A histidine on a β-strand marked the binding site of the RNA 2',3'-cyclic phosphodiesterase from Rhodobacterales, a surface it shared with phenylalanines, methionines and many arginines.

The target sequence was: MRAFVALELPEKLRHALQRMQAGLPGRHVSEENLHLTLAFLGDVDAGRLRDLHGVLSGLKLAAPFLRVTGCDVFEGRKPMLAFAALAPDPYLVAARRAVRQAARDAGIELRRERFRPHVTLSRFGRGIGARDEARLATCLGPVARIVEERAERFGLYRSQLRADGPIHELLACYAFA

The starting design, a 63-residue minibinder, was: MTEEEIRQVVLQLFKDYGDKYTDEKLNDMVSNFKESIDFAKGPVSDEQLDELFLELLEEIFYQ

Structure prediction before any mutation:
């Protein structure tokens, strides 16, 4: 099954992200699908996921602060999605490191990746017109006021393809200390 | 869909979105597409393939 580990976003942070979405073109990510990925696992069998759950259940991780610093797009020929950028809080970086190590301990291969903490806000189709590009440009950059909330939980998720896009199923949930 | 059919869809999506890829990136994308399509309920539309491509691109390469 296609699986990933992600933070559950606090309610106040989700509402702030939805306000940021309002100015963006494209297809807005639904409230229930807003998330911050700690580790993408890819296609993983049930045995390895069960082992991963065991390791994650034993982790004692300090709760990170989630600080939204701005809105950005990934580098490329044309924008494909827009995201809320988050500051690399030390506990957030530590949580990602611990989760990735837990995945390796469960026999899951992971790609070498830089951590760019973010929450995807909007995805664009195979092109946005000049009006939407101009609208997007007005949304990019630092926020005037940093929104900061404490994370409470993270979870193991399965991504399922449905008629109206991916649905994220929570398989297990874990509290921060 | 067959694996070859999936590979051709993924190649066209890389072309349409203008994203560069290595053999490893292509193979990773094809593998994840196959898993998602094999467990999909019913036929998979072009819109679902686009959403899947963008989600996987982000999750695999832009975490």
């Amino acid at each position: 099954m296609r699986a990933f580990v992600a933070l559950e976003l606090p309610e106040k942070l989700r509402h702030a992200l939805q306000r940021m979405q309002a100015g963006l073109p494209g297809r807005h990510v639904s409230e229930e699908n807003l998330h911050l990925t700690l580790a993408f696992l890819g296609d993983v069998d049930a045995g390895r996921l069960r082992d991963l759950h065991g390791v994650l259940s034993g982790l004692k991780l300090a709760a990170p602060f989630l600080r939204v610093t701005g809105c950005d797009v990934f580098e490329g020929r044309k924008p494909m999605l827009a995201f809320a950028a988050l500051a690399p809080d030390p506990y957030l970086v530590a949580a990602r490191r611990a989760v990735r190590q837990a995945a390796r301990d469960a026999g899951i291969e992971l790609r070498r990746e830089r951590f760019r903490p973010h929450v995807t806000l909007s995805r664009f189709g195979r092109g946005i017109g000049a009006r939407d590009e101009a609208r997007l440009a007005t949304c990019l950059g630092p926020v005037a006021r940093i929104v900061e909330e404490r994370a409470e939980r993270f979870g193991l998720y399965r991504s399922q393809l449905r008629a109206d896009g991916p649905i994220h199923e929570l398989l297990a949930c874990y509290a921060f200390a | 869909m067959t694996e070859e059919e999936i590979r051709q869809v993924v190649l066209q999506l890389f072309k349409d979105y203008g994203d560069k890829y290595t053999d490893e990136k292509l193979n990773d994308m094809v593998s994840n597409f196959k898993e998602s399509i094999d467990f999909a309920k019913g036929p998979v539309s072009d819109e679902q393939l686009d959403e899947l491509f963008l989600e996987l691109l982000e999750e695999i390469f832009y975490q």

That histidine, the target's H118, faced the binder's third helix. Each variant was made from the best design so far, called the template, and compared with it. All structures and effects on binding described here were computed, and none was measured.

## Variant 1: L57I

The binder's L57, in helix 3, rested against the target's M80. The mutation L57I was predicted to be neutral. Isoleucine also reached M80, suggesting that either isomer could supply this nonpolar contact.

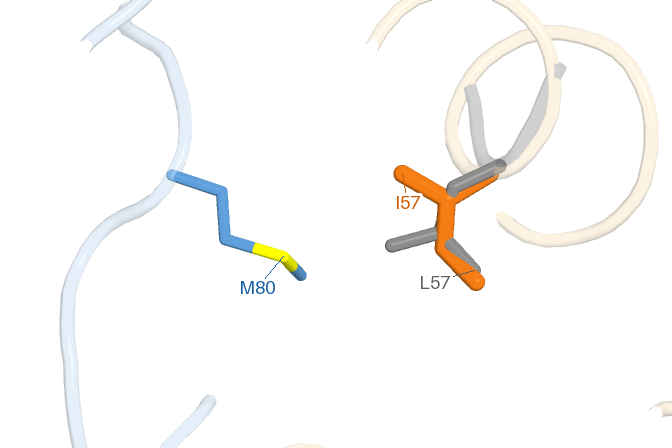
L57I beside target M80, with the old side chain in gray, the new one in orange and the target in blue. Dashes in these pictures mark polar contacts in a single prediction; the discussion ignores those that don't recur across predictions.

## Variant 2: E58G

E58G removed a helix 3 side chain that touched the target's L81, hydrogen-bonded to H118 and T120, and formed a salt bridge with R123. Predicted affinity was essentially unchanged, and the template stayed. Glycine bonded to H118 through its backbone, while binder L57 gained contact with target F74. Such adjustments may have offset the lost interactions.

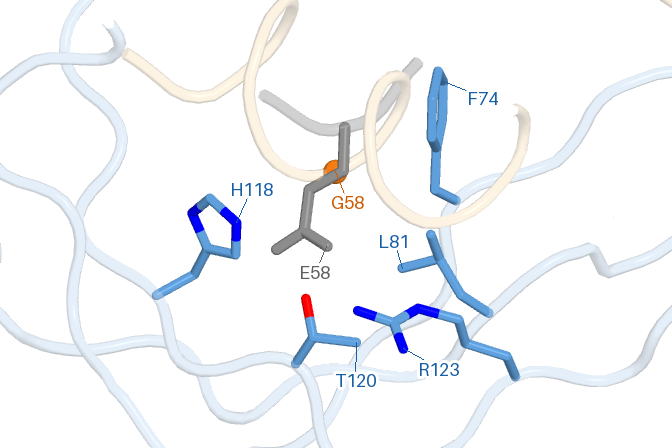
E58G among target F74, L81, H118, T120 and R123.

## Variant 3: V44I

V44I enlarged a binder loop residue that lay against the target's L161. The predicted effect was neutral. Isoleucine met the same leucine, and its extra carbon found no new partner.

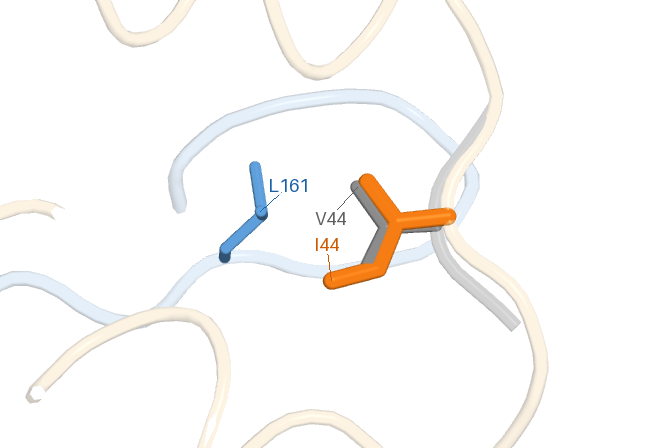
V44I next to target L161.

## Variant 4: Y17W

In helix 1, Y17W replaced a tyrosine that covered the target's M80, G125 and R126. Predicted affinity held level. Tryptophan touched the same residues, so the smaller ring was probably sufficient for this surface.

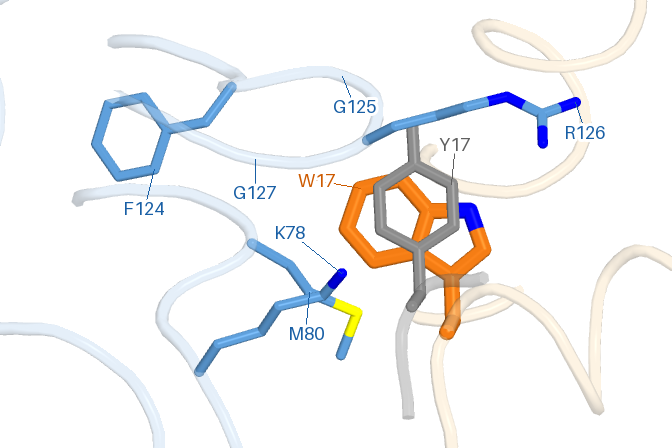
Y17W with target M80, G125, R126 and their neighbors.

## Variant 5: L13Y

The binder's L13, in helix 1, only grazed the target's R126. Its mutation to tyrosine was predicted to be neutral. Y13 lay along R126 and hydrogen-bonded to it, but a bond to a flexible arginine may have gained little over the bonds both groups could make with water.

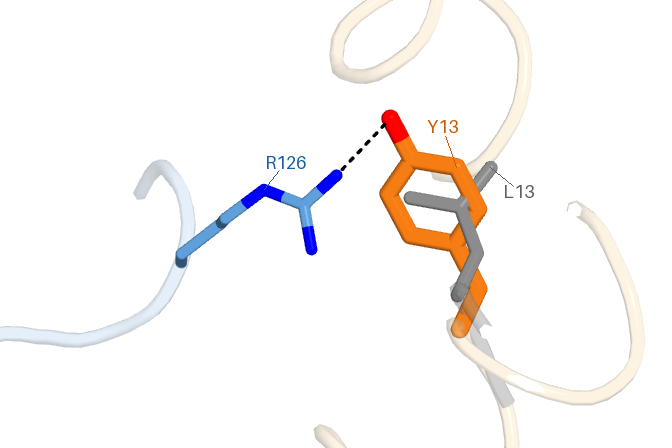
L13Y near target R126.

## Variant 6: E59N

E59N shortened and neutralized a helix 3 glutamate that leaned on the target's F40. There was no appreciable change in predicted affinity. Asparagine preserved the contact, which suggested that the charge contributed little in this template.

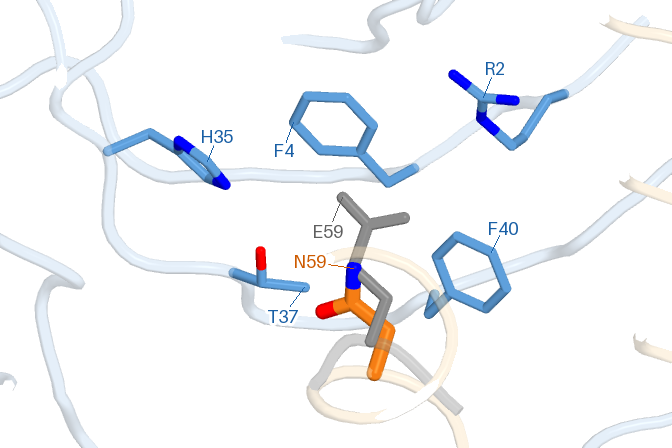
E59N with target R2, F4, H35, T37 and F40.

## Variant 7: E51P

E51P put proline into helix 3, replacing a glutamate that formed a salt bridge with the target's R27. Predicted affinity decreased. The binder could not be placed reliably, so its new contacts were unknown. Proline lacks both the charge and the backbone NH used in helical hydrogen bonding, and either loss could have mattered.

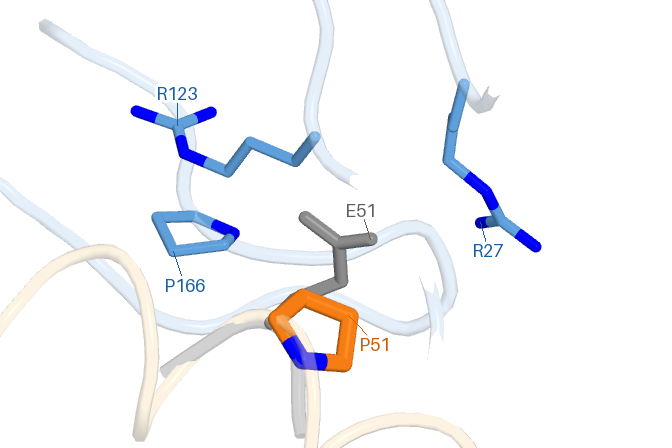
E51P alongside target R27, R123 and P166.

## Variant 8: L13R

L13R introduced a positive charge where the helix 1 leucine had brushed the target's R126. The mutation was predicted to be neutral, although it left like charges close together. Since leucine, tyrosine and arginine fared alike, the position was probably peripheral to the interface.

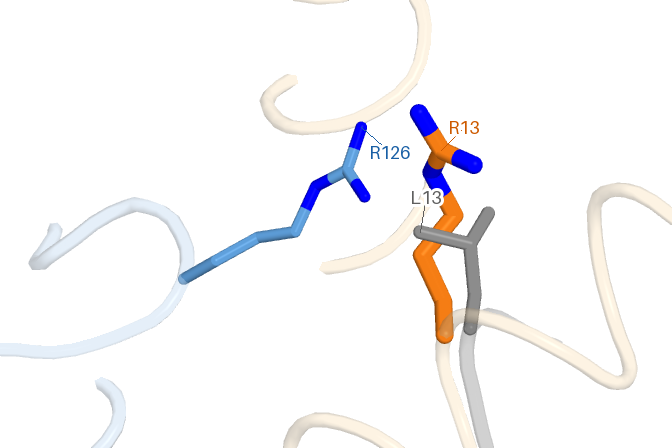
L13R beside target R126.

## Variant 9: D19V

The binder's D19, in the loop after helix 1, had no persistent contact with the target. With D19V, predicted affinity increased greatly, and this variant became the template. Valine settled against the target's M80, while binder residues D16 and Y17 gained backbone hydrogen bonds with target R77. Farther away, binder E35 gained a salt bridge to target R2. A nonpolar side chain probably suited the methionine better than a strongly hydrated carboxylate did, and may have helped seat the adjacent backbone.

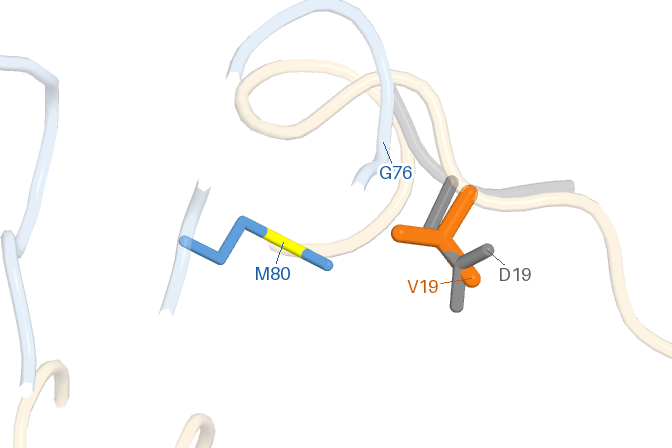
D19V with target G76 and M80.

## Variant 10: E58G

In the template carrying V19, E58G removed the glutamate's hydrogen bonds to the target's H118 and T120 and its salt bridge to R123. The mutation was predicted to be beneficial and was carried forward. G58 made a backbone hydrogen bond to H118. Elsewhere, binder V19 reached target F74, binder L54 met target L81, and binder Y17 bonded to the backbone of target R126.

Losing the side chain may have allowed the surrounding nonpolar groups to fit more closely. Because the same mutation had been neutral in the starting design, its benefit appeared to depend on V19.

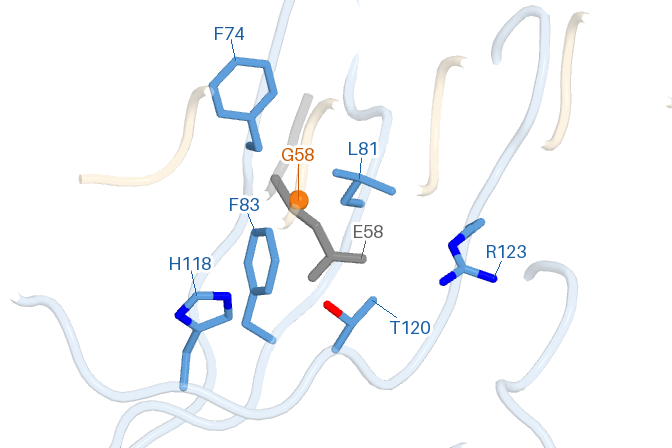
E58G with target F74, L81, F83, H118, T120 and R123.

## Variant 11: F53Y

F53Y added a hydroxyl to a helix 3 ring that rested on the target's M80. Predicted affinity decreased sharply, and no dependable model of the complex emerged. One possible cause was burial of the hydroxyl in nonpolar surroundings, where it would have shed water without finding a hydrogen-bond partner.

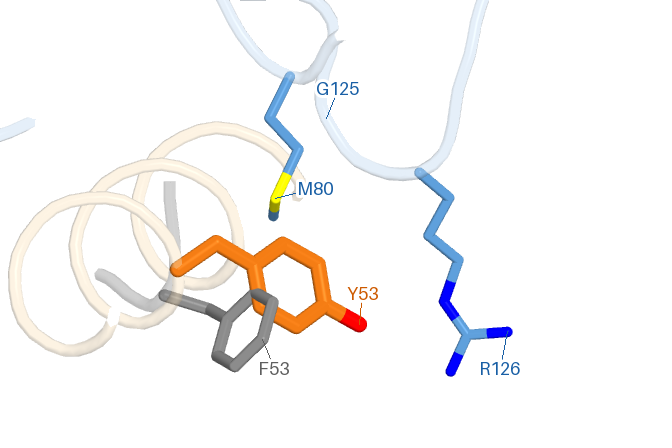
F53Y near target M80, G125 and R126.

## Variant 12: Q48W

The binder's Q48, in helix 3, touched the target's L161 and A163 and hydrogen-bonded to the backbone of R162. Q48W was predicted to be deleterious. Tryptophan lay against L161 and bonded to its backbone, but gave up R162 and A163. The slender glutamine probably followed this target loop better than a rigid indole could.

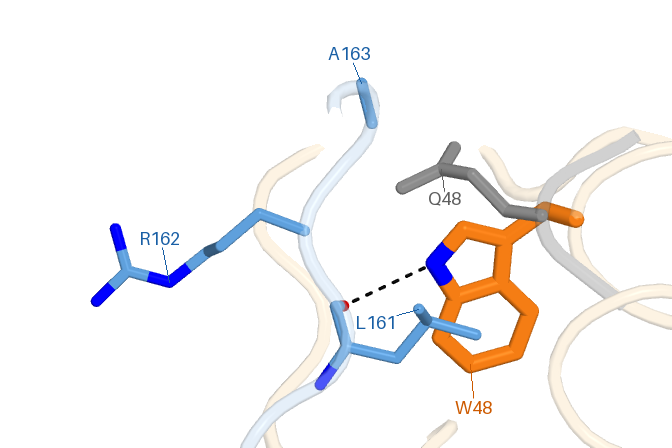
Q48W beside target L161, R162 and A163.

## Variant 13: E51P

In the template carrying V19 and G58, the helix 3 residue E51 formed salt bridges with the target's R27 and R123 and touched P166. Here E51P caused a large decrease in predicted affinity. Proline made only glancing contact with P166, and the salt bridges were gone. Lost charge pairing and a disturbed helix were plausible causes in both templates, though proline alone could not distinguish them.

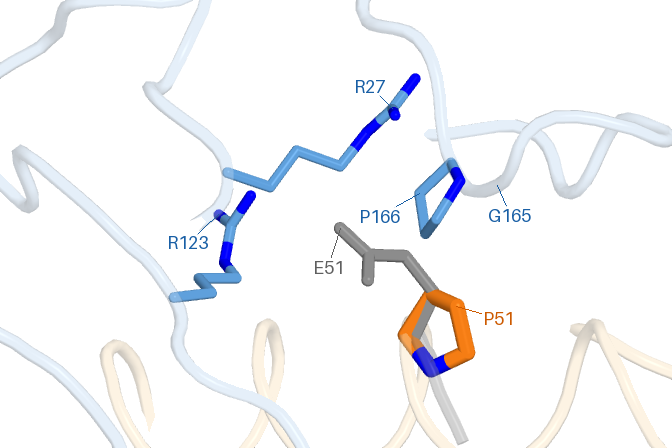
E51P with target R27, R123, G165 and P166.

## Variant 14: E55W

E55W replaced a helix 3 glutamate that paired with the target's R2, hydrogen-bonded to S159 and H168, and touched P166. The predicted effect was deleterious. Tryptophan contacted all these residues as well as the target's F4, F40 and R123, but made none of the polar bonds. Broader contact apparently could not compensate for a well-matched carboxylate.

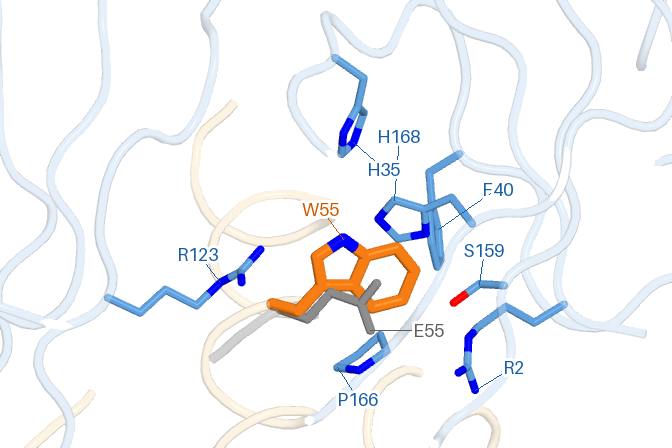
E55W among target R2, F40, R123, S159, P166 and H168.

## Variant 15: Y62I

The binder's Y62, in the tail after helix 3, lay against the target's D72, F83, R116 and H118, with hydrogen bonds to D72 and R116. Y62I increased predicted affinity and joined V19 and G58 in the template. Isoleucine lost D72 and the hydrogen bonds, kept the other contacts and added target F74. A compact hydrocarbon probably fitted the surface formed by F74 and F83 well enough to outweigh the polar losses.

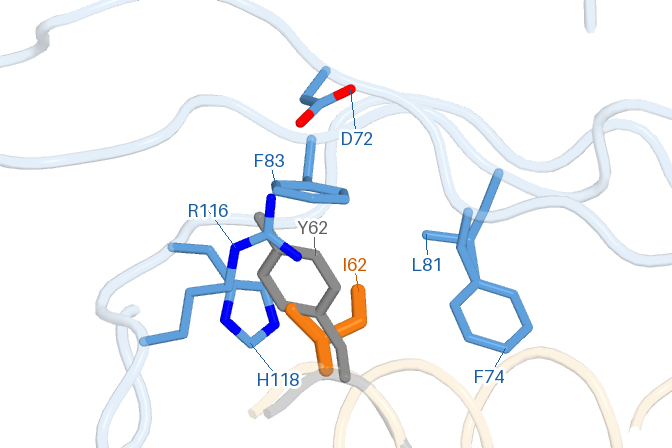
Y62I with target D72, F74, F83, R116 and H118.

## Variant 16: E35K

E35K reversed a charge in helix 2. The glutamate had touched the target's M1 and held R2 through a salt bridge and a bond to its backbone, while lying close to the like-charged D43. Predicted affinity decreased. Lysine formed a salt bridge with D43 but lost M1 and R2, suggesting that the hold on the target's N-terminus was worth more than relief of the repulsion.

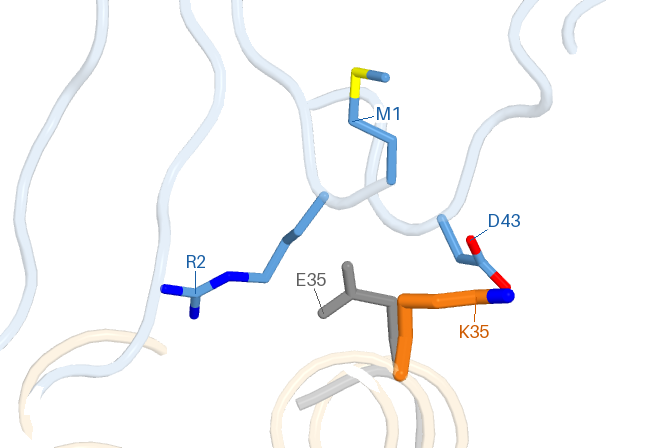
E35K near target M1, R2 and D43.

## Variant 17: Q63Y

Q63Y changed the binder's C-terminal residue, which touched the target's E113 and R114. It was predicted to be neutral and was not retained. Tyrosine kept only R114, while binder K25 gained a salt bridge to E113. The changes may have balanced, or the chain end may simply have contributed little.

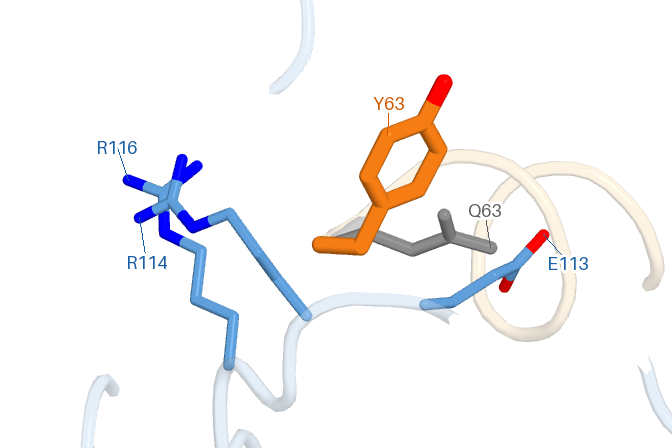
Q63Y beside target E113, R114 and R116.

## The resulting design and the site

Variant 15, carrying D19V, E58G and Y62I, was the best overall. Its predicted affinity was far above that of the starting design, and its interface was modelled with confidence.

Its sequence was: MTEEEIRQVVLQLFKDYGVKYTDEKLNDMVSNFKESIDFAKGPVSDEQLDELFLELLGEIFIQ

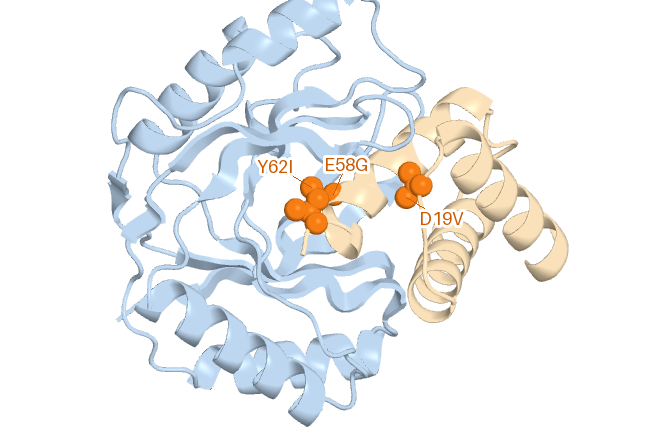
The whole final complex, with the target in pale blue, the binder in pale orange and the side chains that differ from the start as orange spheres.

The predictions favored nonpolar cover for the target's M80, F74 and F83. On the binder, this meant valine at 19 and isoleucine at 62, supported by an aromatic ring at 17, phenylalanine at 53 and an aliphatic side chain at 57. Once V19 was present, they favored glycine at 58, with its backbone bonded to the target's H118.

Around this patch, they favored matched polar groups. Binder glutamates at 35 and 55 paired with target R2, and another at 51 with target R27, while glutamine at 48 bonded to the backbone of target R162. Binder positions 13, 44, 59 and 63 tolerated the mutations tried without benefiting from them.

The changes to avoid, by these predictions, were proline at 51, a ring hydroxyl at 53, lysine at 35 and tryptophan at 48 or 55. No larger side chain raised predicted affinity, and the gains came from replacing particular polar residues with compact nonpolar ones while the glutamates facing the target's R2 and R27 stayed in place.